Mutations in a minibinder directed at a cyanobacterial GST-domain protein

The target is a GST C-terminal domain-containing protein from Cyanophyceae, with the sequence: MLPSDAKDLAIVGMVELATNELLPATVPLSPVMLGLSAGDPEKIEQALQKISIVLKFFESLLDERPFFGSENITLAEPLAGTVLPWLPRGGVSLSGYPKLNAWCDRIQARPSWQATEATPEIMEAFKSSPMIARMAAAQNS

The starting binder, a three-helix design of 83 residues, is: QLYLKAFLPLMMPFMYQTLGFAKKLRKENGDDDDDEALRYLYRFLLRVMERFFRYFKKRSSDFNGDELDDFEEFVRFLRSAAQ

Backbone model:
């Protein structure tokens, strides 16, 4: 799952770095993503500005190939493929990033993504239950 | 303050999905003995978790002990697995 070609490996590394920038930027969206509240409008606006810069970068890393830097799945897909499809739940539209939006659709259509997706039951377990229950739920998916 | 408390329970399912999705993809590609990719994934998750662990630790009075214990345990797992 790591490309041997240096250019393709660099794209996987850039996806990792972009994901590391994206995750902190989503912190103010967390109550919205969990369905707990509408969130703080001022903090959300600041977060959206940061997120848009990172999404534009993700978009620039995609070309005609179906995956980041490859015709085939690389490690870039699981690195970014959990947080990016969740952004619409936090109020972030991907319609302005057509390649990235299509990529998210491709990832979510995979049985392996669907089998590991956090269900509402799993999310509730992580909010209030012991770590063993959460680990068991993730293992059995 | 509320958004910080919401972020912790959101992070853990993301980390578990990332790991589970990658493991299933390794099997689909016939790469289930590719230790290099798995170590890369553990190092990535560790970097993410350590960044937030430091932040949550400084604000430990805002969280109950159970919230941070699960987080700390997962960080310890990642440190071992990334080796």
């Amino acid at each position: 799952m790591l490309p041997s070609d240096a250019k393709d490996l660099a794209i996987v590394g850039m996806v990792e770095l972009a994901t590391n920038e994206l995750l902190p930027a989503t912190v103010p969206l967390s109550p919205v993503m969990l369905g707990l509240s509408a969130g703080d409008p001022e903090k959300i606006e600041q977060a959206l500005q940061k997120i848009s810069i990172v999404l534009k970068f993700f978009e620039s890393l995609l070309d005609e190939r179906p995956f980041f830097g490859s015709e085939n799945i690389t490690l870039a897909e699981p690195l970014a493929g959990t947080v990016l499809p969740w952004l619409p739940r936090g109020g972030v539209s991907l319609s302005g990033y057509p390649k990235l939006n299509a990529w998210c659709d491709r990832i979510q259509a995979r049985p392996s993504w669907q089998a590991t997706e956090a269900t509402p039951e799993i999310m509730e377990a992580f909010k209030s239950s012991p770590m063993i229950a959460r680990m068991a739920a993730a293992q059995n998916s | 303050q509320l958004y910080l408390k919401a972020f912790l329970p959101l992070m853990m399912p993301f980390m578990y999905q990332t790991l589970g999705f990658a493991k299933k993809l390794r099997k689909e590609n016939g790469d289930d003995d590719d230790d290099e990719a798995l170590r890369y994934l553990y190092r990535f998750l560790l970097r993410v978790m350590e960044r937030f662990f430091r932040y949550f630790k400084k604000r430990s009075s805002d969280f109950n002990g159970d919230e941070l214990d699960d987080f700390e345990e997962f960080v310890r797992f990642l440190r071992s697995a990334a080796q």

The site is mostly helical. Binder helix 1 runs from target Val27 and Pro31, past target Trp86 and Thr82, to a patch around target Pro78, Arg110 and Trp113. Helix 2 lies against target Glu16, Leu75 and Leu79. All structures and binding effects described here are predictions, and none has been measured. Each mutant is made from the baseline, the best design up to that point, and mutations always refer to the binder.

The first mutant, Phe14Glu/Thr18Leu/Leu41Val, is predicted to be damaging. Binder Glu14 still meets target Trp86, but sets a carboxylate against the indole where an aromatic ring lay. Leucine at 18 touches target Pro78 and Leu79 but cannot keep threonine's hydrogen bond to target Thr82. Either change could be costly.

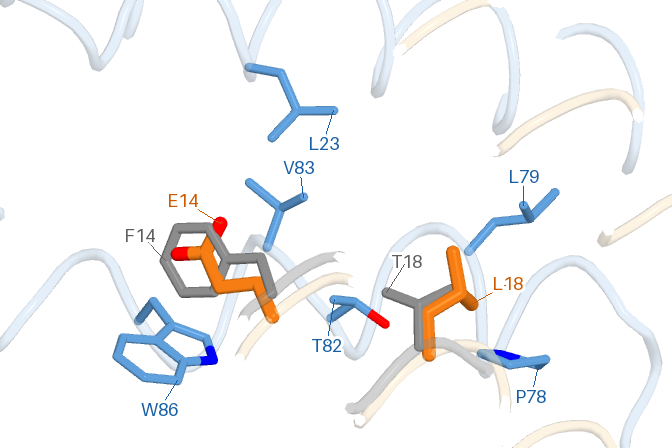
Phe14Glu and Thr18Leu near target Thr82 and Trp86, with old side chains in gray, new ones in orange and target residues in blue. In every panel, a dashed line is a polar contact in that particular model; only those that persist from model to model count as bonds in the text.

Leu10Asp/Phe74Leu is expected to reduce affinity sharply. Binder Leu10 nestles among target Ser30, Met33, Leu34 and Trp86, whereas binder Phe74 has no lasting contact. The mutant cannot be placed reliably on the target. Burying a charge in this largely nonpolar patch is a likely cause, although a disturbed helix 3 is also possible.

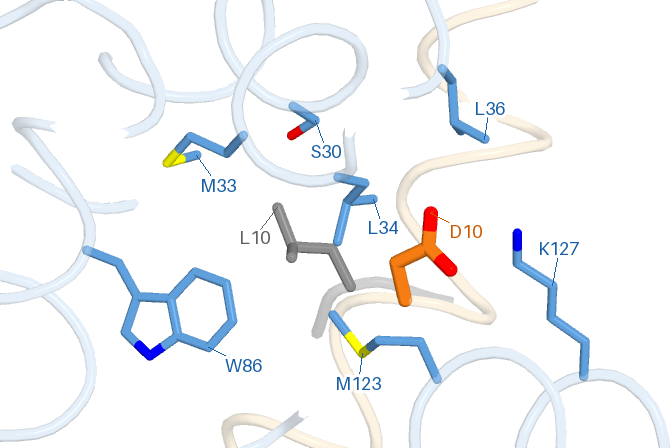
Leu10Asp among target Ser30, Met33, Leu34 and Trp86.

Met12Ile/Phe21Leu/Arg26Phe is inferior by the score. Leucine at 21 stays against target Pro78 and Trp113 but no longer reaches target Ile107, suggesting that this pocket suits the larger ring. New contacts, from binder Ile12 to target Met131 and from binder Phe26 to target Leu75, bring no net benefit.

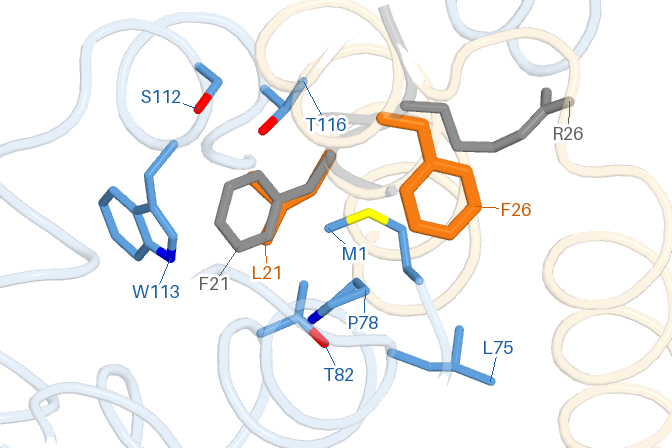
Phe21Leu and Arg26Phe with target Met1, Leu75, Pro78 and Trp113.

Gln17Asn/Arg26Asn/Phe44Met is expected to be a much weaker binder. In the baseline, binder Gln17 reaches target Thr82, Thr116 and Glu117, and binder Phe44 covers target Glu16, Thr19 and Leu79. A shorter amide and a flexible thioether may fill these spaces poorly, but the mutant yields no dependable complex in which to check.

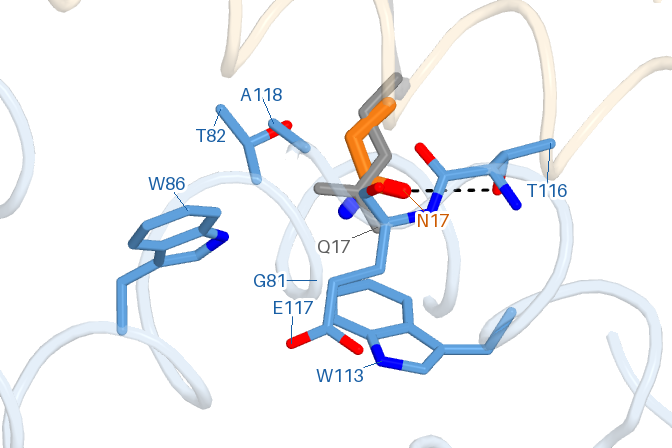
Gln17Asn beside target Thr82, Thr116 and Glu117.

The combination Tyr16Met/Phe21Leu/Glu28Val is predicted to be harmful. Valine at 28 gives up both a salt bridge to target Arg110 and a hydrogen bond to target Ser112. Binder Leu21 again falls short of target Ile107, and binder Met16 loses target Met135 and Ala138. All three losses may contribute.

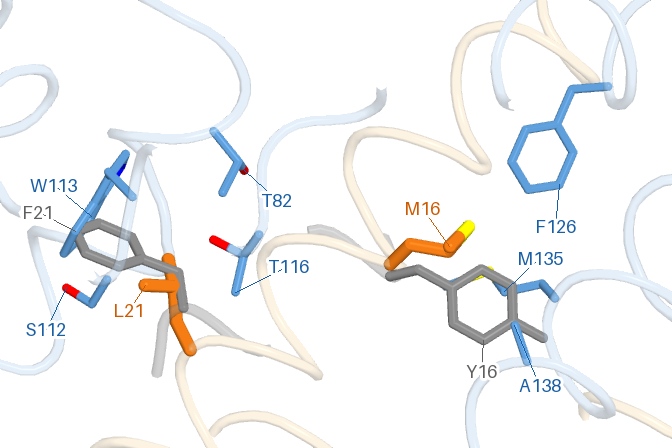
Phe21Leu and Tyr16Met with target Trp113, Phe126 and Met135.

Tyr40Arg/Glu67Leu is expected to enhance affinity, and becomes the baseline. Binder Tyr40 donated a hydrogen bond to target Glu16; arginine forms a salt bridge with it while still lying against target Leu75. Nearby, binder Leu41 settles onto target Leu75 and Leu79. Since position 67 makes no persistent contact before or after, the charge pair is the likelier explanation, though the two mutations are not tested apart.

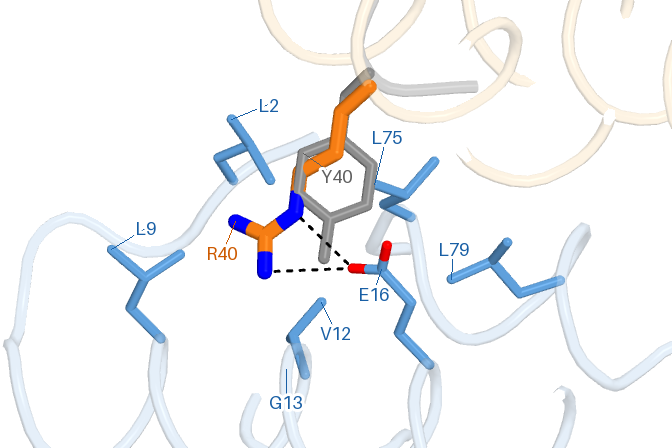
Tyr40Arg near target Leu2, Glu16 and Leu75.

Leu2Asn/Tyr16Trp/Ala37Ile is expected to be a weaker binder than this new baseline. The tryptophan spreads over target Ile122, Phe126 and Met135, but binder Asn2 lets go of target Pro31. With the bulkier isoleucine one turn away, binder Leu41 also loses target Leu75 and Leu79. These losses may outweigh the added surface.

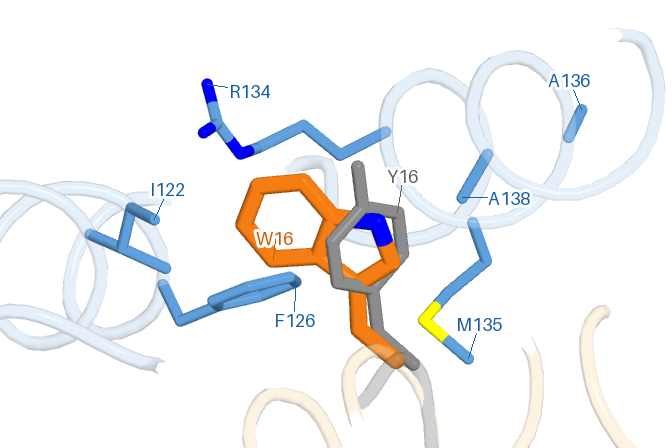
Tyr16Trp with target Ile122, Phe126, Arg134 and Met135.

Pro9Leu/Tyr16Trp is predicted to be damaging. Position 9 exchanges nonpolar target Leu34 for target Lys127, plausibly a poorer partner for a hydrocarbon side chain. The tryptophan now touches target Met135 and Ala138 but not Phe126, so it seems to lack a single well-defined seat.

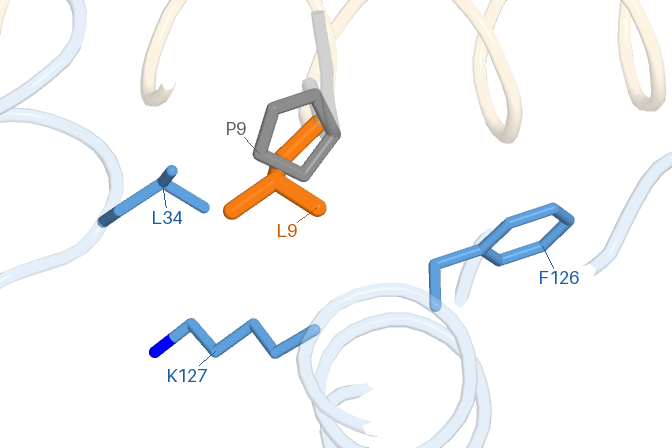
Pro9Leu near target Leu34, Phe126 and Lys127.

Phe14Ile/Tyr16Trp is predicted to be tolerated, with no clear gain, and the baseline is unchanged. Isoleucine at 14 keeps the contacts with target Thr82 and Trp86 and adds target Val83, while binder Trp16 lies on target Phe126 and Met135. Unless opposing effects cancel, a nonpolar side chain at 14 need not be aromatic.

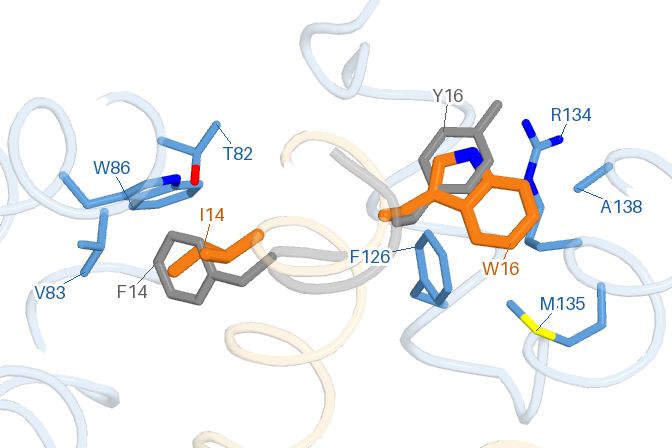
Tyr16Trp and Phe14Ile with target Val83, Trp86, Phe126 and Met135.

By the score, Phe7Tyr/Phe74Val/Phe77Leu is inferior. The new hydroxyl at 7 bonds to the backbone of target Leu23, while contact with target Ser30 is lost. Positions 74 and 77 do not engage the target, so any cost of shrinking them may lie in the binder's own packing. The contacts alone do not settle the cause.

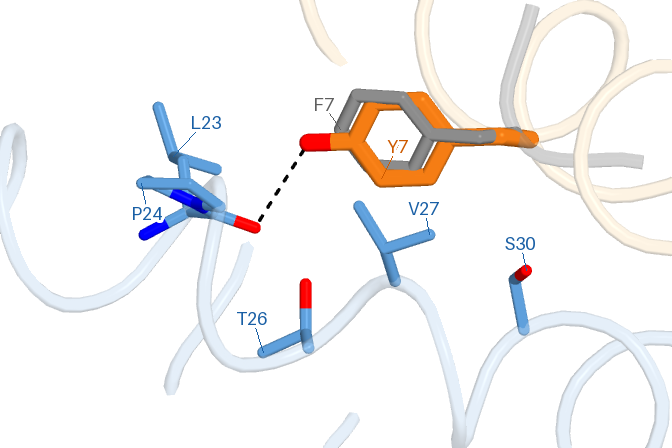
Phe7Tyr beside target Leu23, Val27 and Ser30.

Met12Tyr/Glu28Tyr is predicted to be very harmful. Binder Tyr12 keeps target Phe126 and adds target Met131, but tyrosine at 28, like valine earlier, abandons target Arg110 and Ser112. Loss of that polar anchor probably matters; the larger penalty here may reflect the added difficulty of housing two bulky rings.

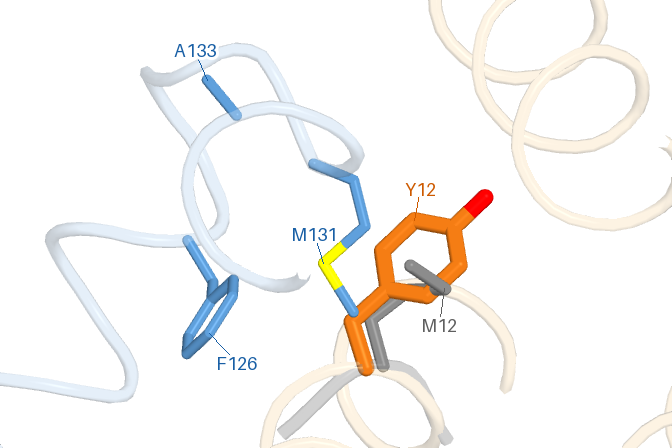
Met12Tyr near target Phe126 and Met131.

The pair Tyr3Phe/Arg40Lys is expected to reduce affinity. Lysine retains the positive charge but not the salt bridge to target Glu16, which suggests that arginine's reach and broad guanidinium group matter. Removing the hydroxyl at 3 also removes a hydrogen bond to the backbone of target Asp40, although its share in the result is unknown.

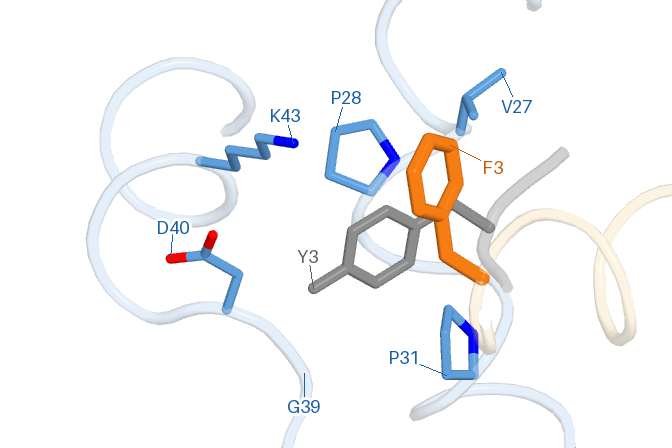
Tyr3Phe with target Val27, Pro31, Asp40 and Lys43.

Leu4Met/Pro13Ile/Phe52Tyr is superior by the score, and all three mutations are carried forward. Binder Pro13 touched target Met123 and Phe126; isoleucine spans target Trp86 and Phe126. It also restores a backbone NH, which may steady helix 1. Binder Met4 and Tyr52 only graze the target, making position 13 a plausible but unproven source of the gain.

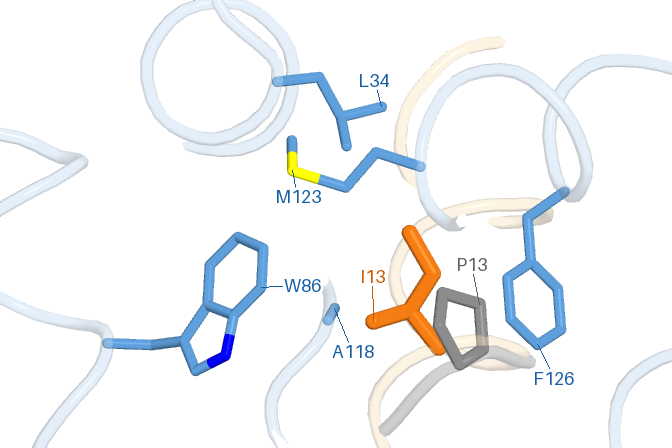
Pro13Ile among target Trp86, Met123 and Phe126.

Tyr3Gln/Phe14Ile/Gln17His is predicted to be advantageous and becomes the baseline. Glutamine at 17 bonded to target Trp86 and the backbone of target Thr116. Histidine instead bonds to target Thr116 and the backbones of target Trp113 and Glu117, and its rigid ring, able to donate and accept, may suit this polar niche. Positions 3 and 14 both lose contacts, including the bond to target Asp40, which is evidently dispensable in this setting. So is the salt bridge from binder Arg47 to target Glu16.

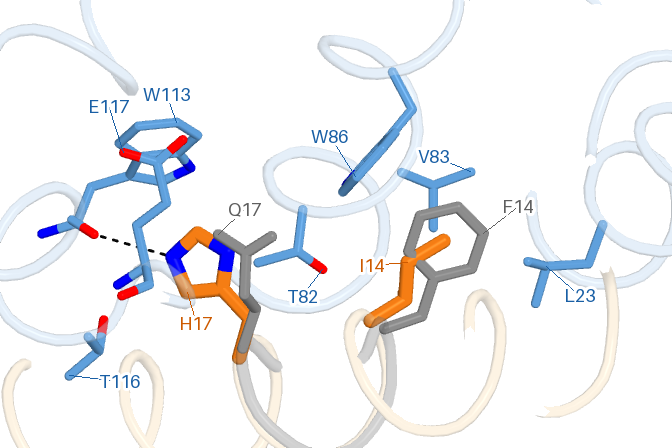
Gln17His and Phe14Ile with target Trp86, Trp113, Thr116 and Glu117.

Glu28Met/Phe44Glu/Arg51Glu is expected to be a weaker binder. Glutamate at 44 replaces a broad nonpolar contact with a negative charge close to target Glu16, where repulsion is likely. The salt bridge from position 28 to target Arg110 and the hydrogen bond from position 51 to target Asn20 vanish too.

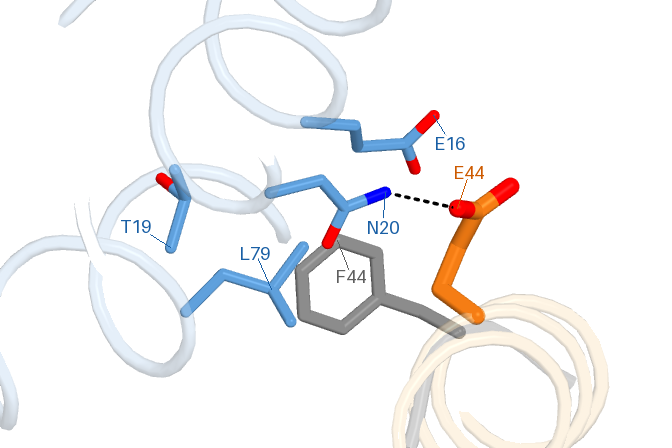
Phe44Glu near target Glu16, Thr19, Asn20 and Leu79.

The mutant Lys24Pro/Arg51Lys is predicted to be damaging. Proline at 24 keeps target Ser112 but loses target Thr116, and it removes a backbone hydrogen-bond donor from helix 1. Lysine at 51 fails to reproduce arginine's bond to target Asn20. Helix strain and the missing bond are both reasonable explanations.

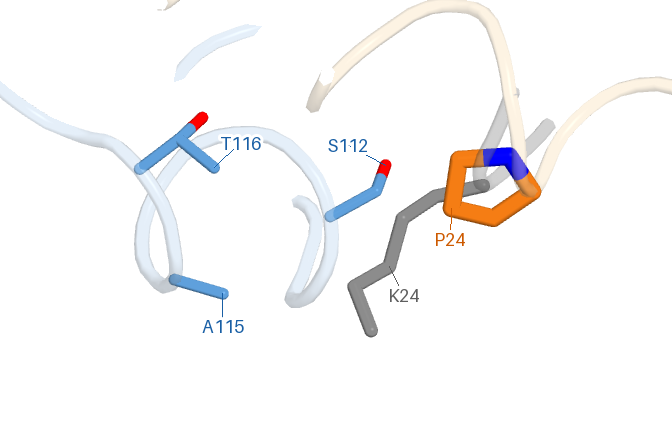
Lys24Pro beside target Ser112, Ala115 and Thr116.

Lys5Glu/Thr18Gln/Asp70Gln is inferior by the score. The longer glutamine at 18 trades the hydrogen bond to target Thr82 for one to the backbone of target Leu79. On helix 3, binder Asp70 accepted a backbone hydrogen bond from target Met131 and touched target Pro130 and Ile132; glutamine does neither. Short polar groups appear to fit both places better.

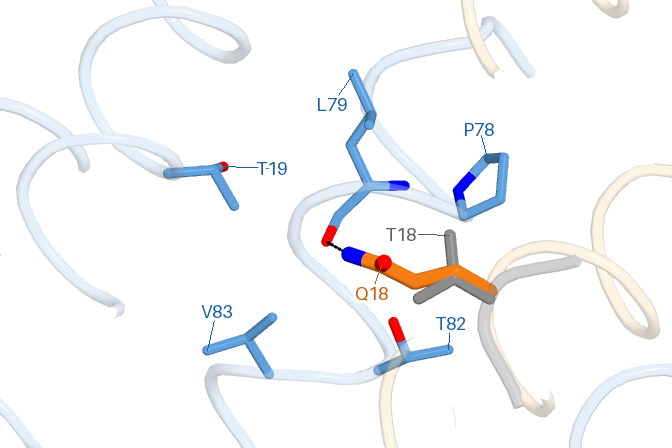
Thr18Gln with target Pro78, Leu79 and Thr82.

His17Phe/Glu36Pro/Arg51Thr is expected to reduce affinity greatly. Phenylalanine still lies against target Thr116 and Glu117 but can make none of histidine's side-chain hydrogen bonds, suggesting that a ring alone is insufficient. Binder Thr51 also loses target Asn20, and proline at 36 may disturb helix 2, so the penalty cannot be assigned to one position.

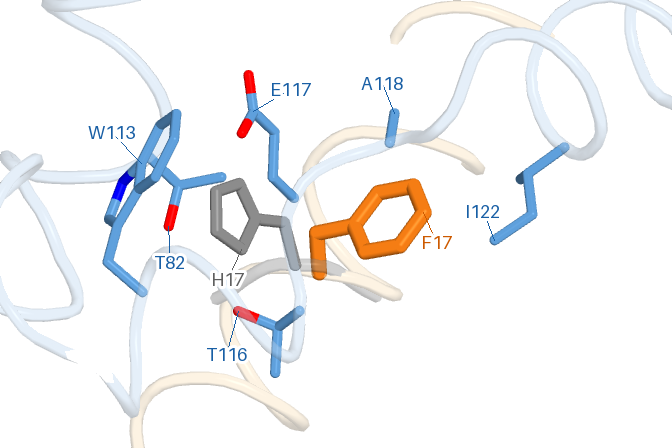
His17Phe among target Trp113, Thr116, Glu117 and Ile122.

Leu2Lys/Ala22Lys/Asp34Gln is predicted to be harmless but no better, and is not retained. Lysine at 22 extends beyond target Pro78 to target Met1 and Leu75, while position 34 loses its bond to the backbone of target Met1 and position 2 loosens from target Pro31. These changes may cancel, or may each matter little.

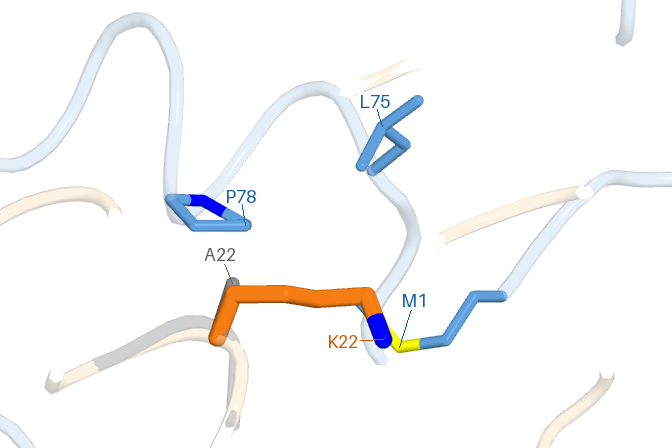
Ala22Lys near target Met1, Leu75 and Pro78.

The best design carries Tyr3Gln/Leu4Met/Pro13Ile/Phe14Ile/Gln17His/Tyr40Arg/Phe52Tyr/Glu67Leu and is expected to be a much stronger binder than the starting design. Its sequence is: QLQMKAFLPLMMIIMYHTLGFAKKLRKENGDDDDDEALRRLYRFLLRVMERYFRYFKKRSSDFNGDLLDDFEEFVRFLRSAAQ

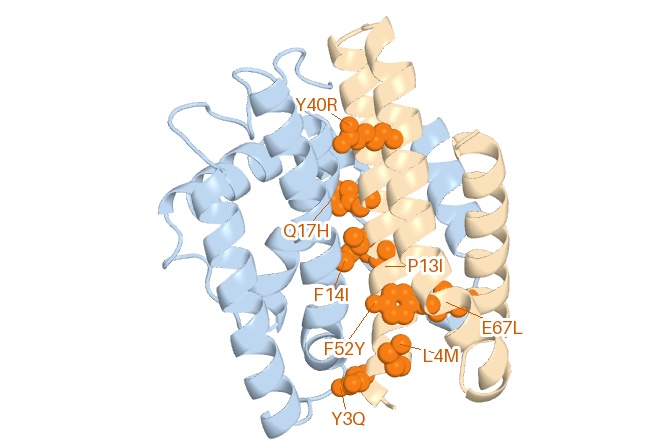
The final complex, with the target in pale blue, the binder in pale orange and side chains that differ from the start as orange spheres.

Because the mutations come in groups, preferences at single positions remain inferences. The predictions favor a nonpolar face on helix 1: binder Leu10 and Ile14 against target Trp86, binder Ile13 near target Met123, and a full phenylalanine ring at 21 between target Pro78, Ile107 and Trp113. On helix 2, they favor phenylalanine at 44 over target Thr19 and Leu79.

Around this packing, they favor polar side chains of particular length and shape. Histidine at 17 bonds to target Trp113, Thr116 and Glu117, threonine at 18 to target Thr82, and aspartate at 70 to the backbone of target Met131. Glutamate at 28 pairs with target Arg110, and arginines at 40 and 51 meet target Glu16 and Asn20, respectively. The predictions disfavor carboxylates at 10, 14 and 44, uncharged replacements at 28, asparagine or phenylalanine at 17, lysine in place of either arginine, and new prolines within the helices.